# Designing a nanobody against a pyridoxamine 5'-phosphate oxidase family protein

The target is a pyridoxamine 5'-phosphate oxidase family protein from Peptococcaceae bacterium.

Target sequence: MEKAQAIATAEEILQRVSTLVLATIGENGFPNARTMRKHAMNKSLETIYFTTETGSRKTKELTNNNKVCVHYYETGEKGHMCIFLEGEALVTRDKSVREKLWTETSLRRYPQGVDDPNYTVIIVKPQKLRLAMGKDSFEFSL

Starting nanobody, numbered sequentially rather than by an antibody scheme: QVQLQESGGGLVQPGGSLRLSCAASGTLADLILLGWYRQAPGKERELVASIDSSGRTNYAESVEGRFTISRDNVKNTLYLQMNSLKPEDTAMYYCRDFLGISWGQGTQVTVSS

Co-folded model of the target and the binder:
Amino acid sequence: MEKAQAIATAEEILQRVSTLVLATIGENGFPNARTMRKHAMNKSLETIYFTTETGSRKTKELTNNNKVCVHYYETGEKGHMCIFLEGEALVTRDKSVREKLWTETSLRRYPQGVDDPNYTVIIVKPQKLRLAMGKDSFEFSL
Amino acid sequence: QVQLQESGGGLVQPGGSLRLSCAASGTLADLILLGWYRQAPGKERELVASIDSSGRTNYAESVEGRFTISRDNVKNTLYLQMNSLKPEDTAMYYCRDFLGISWGQGTQVTVSS
């Protein structure tokens, strides 16, 4: 599988899934993982955005060690395909970033609007793509 | 695209201080997330400090309380003040726009007696 084809495949699956897994490094050295809603602007592997709660465990973990893995998958007639994005993440409450990600449905999670004190953004910069399908595995630097 | 150039590295004794500078060729204020990274020989680059456009900062545990990141949008310069330097701080230091795609040449910091 060529790199451009693997990226296109991973981006197509990204646009179809509703949730992603975000894995972080915990204080005790164990990995922590949780499901995250896929924000609609996440269409490219260049940058992945998440919205989350201010002061959550995951945001504290990212302050200590910003290495992450983003995982998502799709199961269909062609079988089970797993995508893994290794990279770095930063946590921010920058207003321009909050405004960029704000949508009509954001009020359900952030009832005080774009300035809701609980509204925090995680920005992920992927550095490696791994695509696994059955016994086959492909790995690319991004 | 804004180009960033590091300077201010050098040789210093343990316990000493250095201030690194990062000069921008464009408008630094337009960059949302900026960081200082370091890379010791044989290791991967690591983020040591970051600052967003509102001035909020974050630090790696290994440097917290000793290093201070700051930005001066008038002088178009990002700084890293490094105090209480240790031999393990020896590395090539880089400044970077987090969302950017290129790395500069870096500036060498060497901490030894």

Nothing here has been measured: every structure and every effect on binding is a computed prediction.

## The binder's CDR2 and CDR3

Problem: What does Ser50Met/Phe98Val/Ile101Gln, spanning CDR2 and CDR3, do to the starting nanobody?

Solution: Predicted affinity falls sharply, so the start remains the incumbent, the best design so far. Binder Ser50 rests against target Leu90, Phe98 covers target Glu88, Ala89, Leu90, Ile123 and Lys125, and Ile101 makes no lasting contact. The variant cannot be placed reliably, and no single mutation can be blamed.

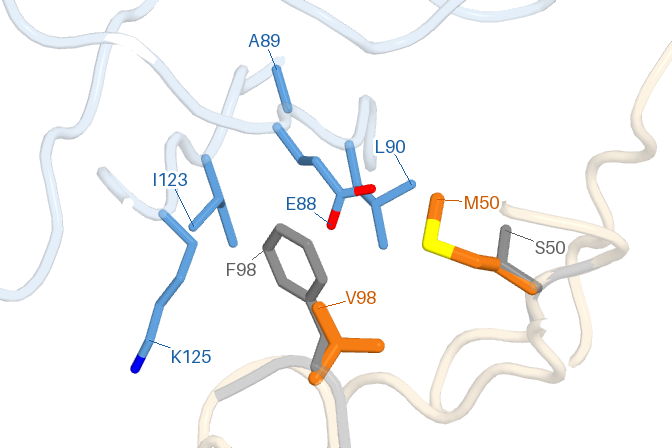
Phe98Val and Ser50Met are overlaid on the earlier pose near target Glu88, Leu90 and Ile123, with old side chains gray, new ones orange and target residues blue. Dashes in these pictures mark polar contacts in a single prediction; the text follows the consensus of the predictions, so the two can differ.

Problem: How does Ser50Glu in CDR2 fare alone?

Solution: It is computed to be strongly unfavorable, again with no dependable binding arrangement. Serine fits beside target Leu90, a hydrophobic neighbor that probably suits a longer, charged side chain poorly.

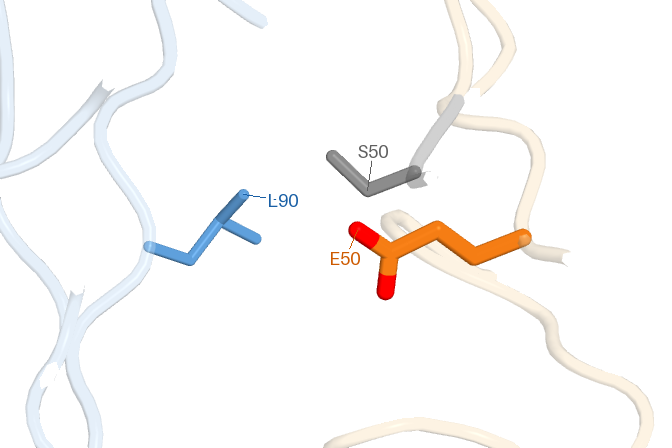
Ser50Glu is shown beside target Leu90.

Problem: What follows from Ser54Asp/Arg56Tyr, further along CDR2?

Solution: Predicted affinity rises greatly, and this variant becomes the incumbent. Binder Ser54 has no stable contact, and Arg56 only grazes target Arg93. The new tyrosine lies across target Val91, Thr92 and Arg93, while the aspartate hydrogen-bonds to the backbone of target Lys95, despite the nearby negative charge of target Asp94. Elsewhere, binder Tyr37, Glu44 and Asp52 gain polar contacts. Either mutation, or both, may be responsible.

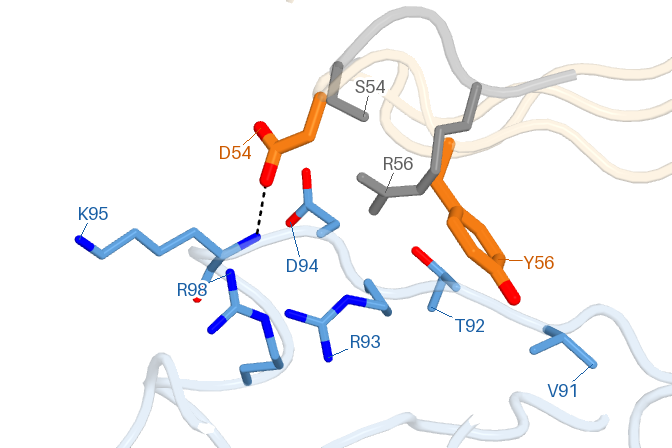
Arg56Tyr and Ser54Asp appear with target Val91 through Lys95.

Problem: What happens with Ser53Arg in the same loop?

Solution: The mutation is predicted to be helpful and is carried forward. Serine hydrogen-bonds to target Asp94, whereas arginine forms a salt bridge with it and a hydrogen bond to target Ser96. Charge and reach plausibly outweigh the losses elsewhere, including the bond from binder Tyr37 to target Glu88.

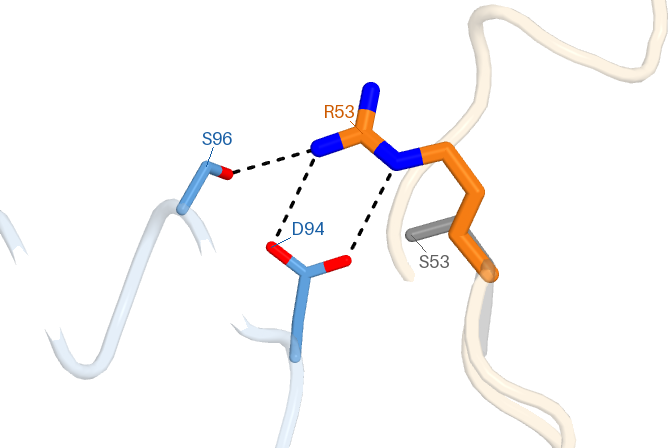
Ser53Arg is drawn with target Asp94 and Ser96.

Problem: How does Arg53Leu compare with this incumbent?

Solution: It is expected to reduce affinity, so arginine stays. Leucine merely brushes target Asp94, and its hydrocarbon side chain can replace neither the salt bridge nor the hydrogen bond to target Ser96.

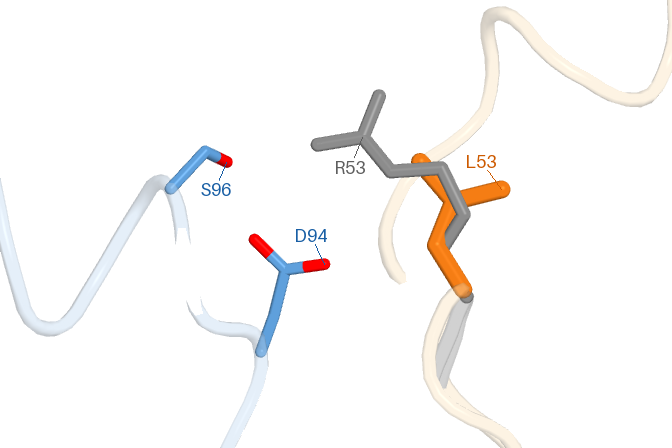
Arg53Leu is shown near target Asp94 and Ser96.

Problem: In CDR3, what is the effect of Leu99Phe/Gly100Ser/Ile101Thr?

Solution: The combination is computed to be favorable, and all three mutations join the incumbent. Where leucine only skims target Ile123 and Lys125, phenylalanine settles against Ile123. Binder Ser100 gains a faint contact with target Lys125, while position 101 stays disengaged. Framework Glu64 also gains a salt bridge to target Lys60, so the benefit cannot be assigned to the ring alone.

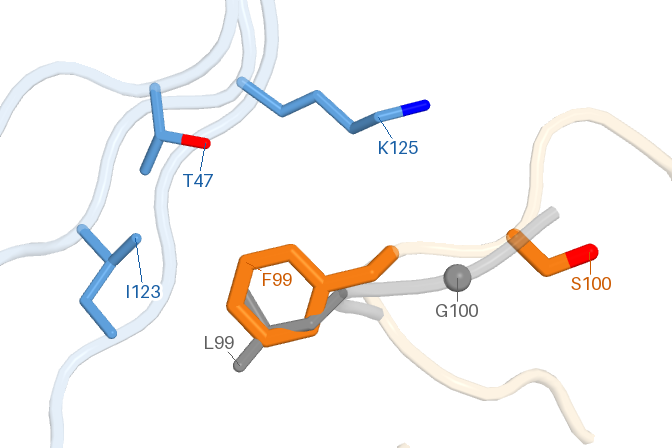
Leu99Phe and Gly100Ser appear with target Thr47, Ile123 and Lys125.

## Around target Asp94 and Leu90

Problem: Back in CDR2, what does Arg53Asp do?

Solution: Predicted affinity falls steeply. The salt bridge to target Asp94 and the hydrogen bond to target Ser96 disappear, leaving two carboxylates close together, where they probably repel.

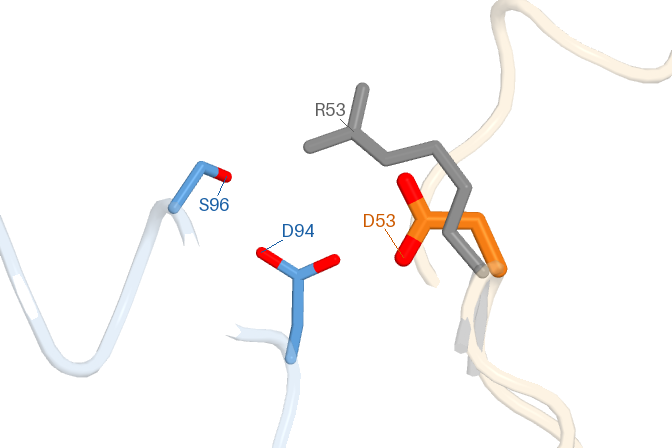
Arg53Asp is drawn beside target Asp94 and Ser96.

Problem: What comes of Tyr59Asp/Phe98Leu/Phe99Ile, across CDR2 and CDR3?

Solution: This variant is predicted to be very harmful. Binder position 59 hardly reaches target Thr63 either way. Leu98 retains only target Leu90 from the patch under the old ring, and Ile99 trades packing on target Ile123 for a backbone hydrogen bond to target Lys125. Framework Leu47 also loses packing. Reduced coverage is a plausible cause, though the three effects cannot be separated.

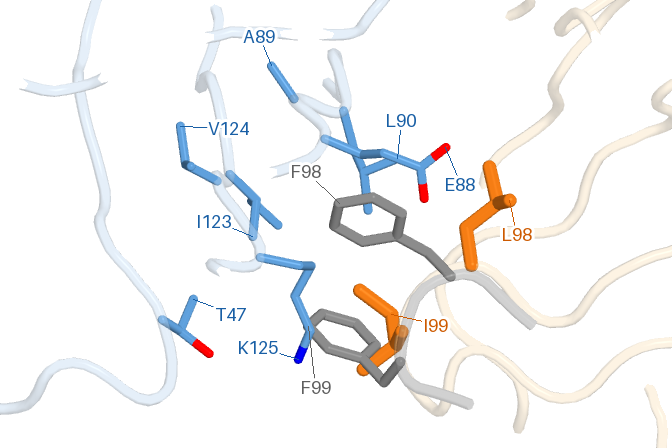
Phe98Leu and Phe99Ile are shown with target Leu90, Ile123 and Lys125.

Problem: And Phe98Tyr, which adds a hydroxyl to that CDR3 ring?

Solution: It is expected to reduce affinity greatly. Tyrosine still lies against target Ala89, Leu90 and Ile123, and it hydrogen-bonds to the target backbone at Glu88, Ile123 and Lys125. These contacts do not explain the loss, although burying a hydroxyl can cost more than its bonds repay.

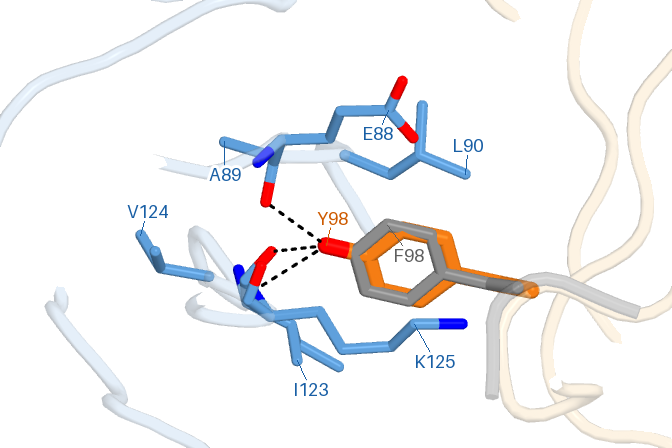
Phe98Tyr appears among target Glu88 through Leu90 and Ile123 through Lys125.

Problem: How does CDR2 respond to Arg53Met/Asp54Glu/Asn58Arg?

Solution: The set is computed to be highly unfavorable. Methionine gives up arginine's bonds to target Asp94 and Ser96, while glutamate keeps the bond to the backbone of target Lys95. Binder Arg58 exchanges asparagine's bond to the target Val91 backbone for bonds to target Thr59 and Thr63. Losing the positive charge at position 53 likely contributes, as the single mutations there suggest.

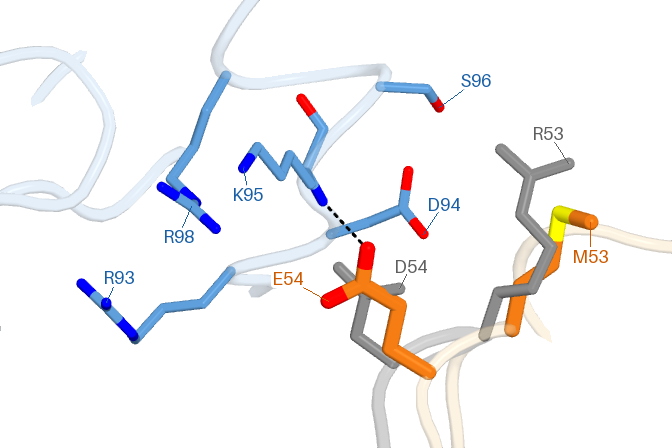
Asp54Glu and Arg53Met are drawn with target Arg93 through Ser96.

## CDR3 and the target's strands

Problem: What does Phe98Arg do on its own?

Solution: It is predicted to be harmless, though no better, and the incumbent stands. Arginine leaves the ring's patch and only grazes target Leu90, but binder Phe99 moves onto target Glu88, Ala89 and Leu90. The neighboring ring apparently compensates, a shift not seen in the other variants at position 98 so far.

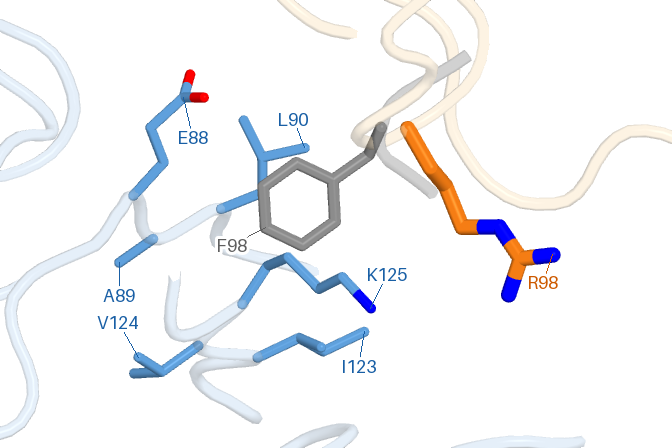
Phe98Arg is shown with target Glu88, Ala89, Leu90 and Ile123.

Problem: What about Phe99Glu, one residue along?

Solution: Predicted affinity holds about level, and phenylalanine is retained. Packing against target Ile123 gives way to a salt bridge with target Lys125, while binder Ile32 gains contact with target Val97. This spot seems to accommodate either chemistry.

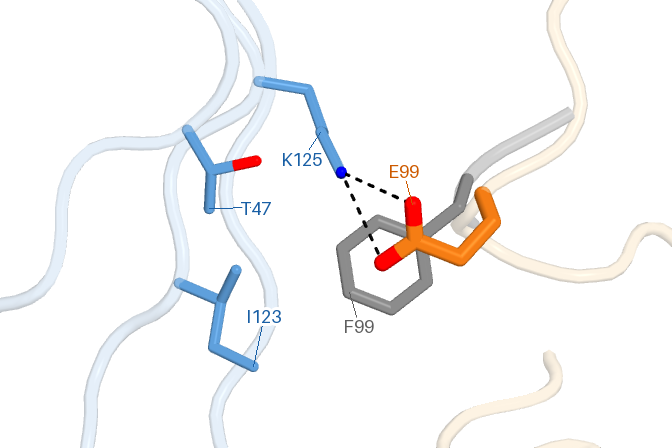
Phe99Glu appears near target Ile123 and Lys125.

## Along target Val91 to Lys95

Problem: Where does Tyr56Lys/Asn58His in CDR2 lead?

Solution: Predicted affinity falls a long way. Lysine finds no stable contact to replace tyrosine's cover of target Val91 through Arg93. Histidine stays against target Thr63 but lacks asparagine's bond to the target backbone. Binder Asp52 loses its bonds to that backbone too, suggesting that the loop's contacts depend on one another.

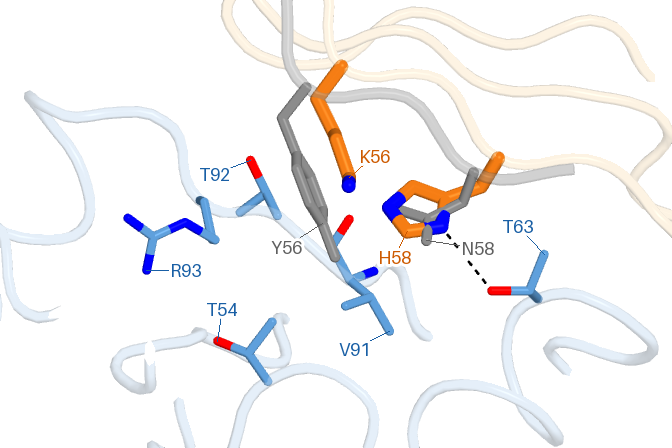
Asn58His and Tyr56Lys are drawn with target Thr63 and Val91 through Arg93.

Problem: What results from Leu33Gln/Phe98Ile, in CDR1 and CDR3?

Solution: The pair is predicted to be severely harmful. Glutamine keeps leucine's contact with target Leu90 and replaces packing on target Thr92 with hydrogen bonds to it and the adjacent Val91 backbone. Isoleucine reaches only target Leu90, which binder Leu47 and Ser50 now leave. The new bonds apparently cannot offset the lost packing, though neither mutation is tested alone.

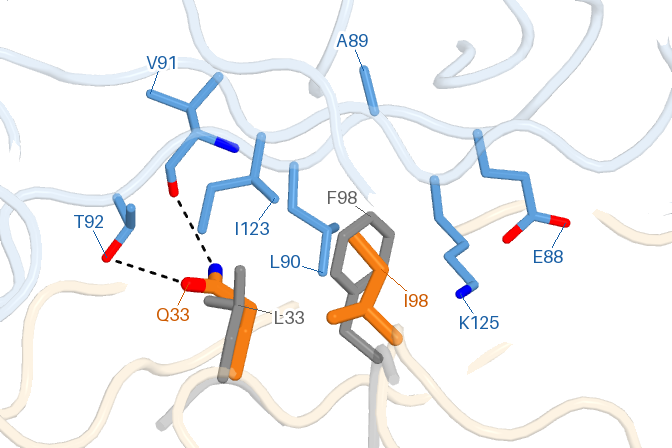
Phe98Ile and Leu33Gln are shown with target Glu88 through Thr92.

Problem: How does Asp30Asn/Asp54Ser/Gly55Arg, in CDR1 and CDR2, turn out?

Solution: It is computed to be roughly neutral and is not adopted. Binder positions 30 and 55 have no persistent target contact before or after. Serine at 54 loses the bond to the target Lys95 backbone but removes a negative charge beside target Asp94, effects that may cancel.

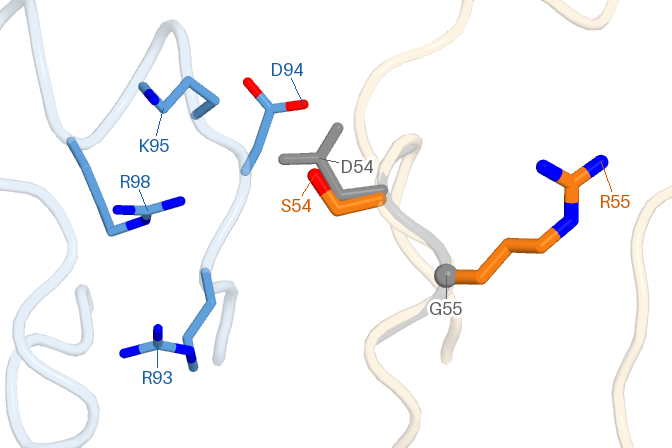
Asp54Ser and Gly55Arg appear with target Arg93, Asp94 and Lys95.

## The whole interface

The best design carries Ser53Arg/Ser54Asp/Arg56Tyr/Leu99Phe/Gly100Ser/Ile101Thr, which together are expected to enhance affinity greatly over the start.

Final sequence: QVQLQESGGGLVQPGGSLRLSCAASGTLADLILLGWYRQAPGKERELVASIDRDGYTNYAESVEGRFTISRDNVKNTLYLQMNSLKPEDTAMYYCRDFFSTSWGQGTQVTVSS

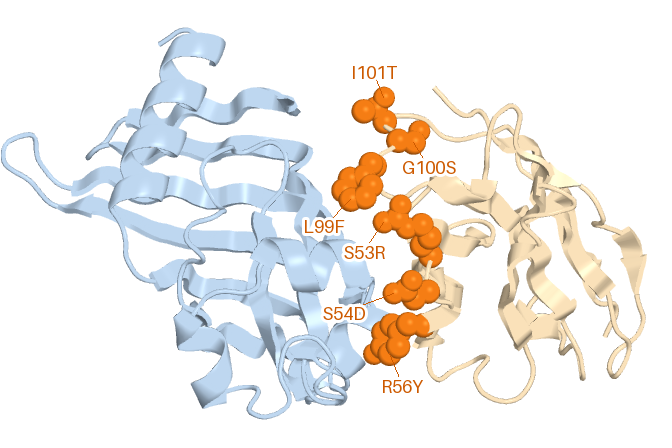
The final complex shows the target in pale blue and the binder in pale orange, with mutated side chains as orange spheres.

The predictions favor a binder that engages two areas. Near target Asp94, CDR2 does best with positively charged Arg53, alongside aromatic Tyr56 and hydrogen-bonding Asp52 and Asn58, although only the arginine's contribution is isolated. Around target Leu90, they favor cover by a phenylalanine ring, normally binder Phe98, with nonpolar Leu33 and Leu47 and small Ser50 nearby.

Binder positions 30, 54 and 55 appear more forgiving, and position 99 accepts phenylalanine or glutamate. The predictions argue against leucine or especially aspartate at 53, glutamate at 50, tyrosine at 98, and combinations that remove Tyr56 or leave the target's Leu90 patch without a ring.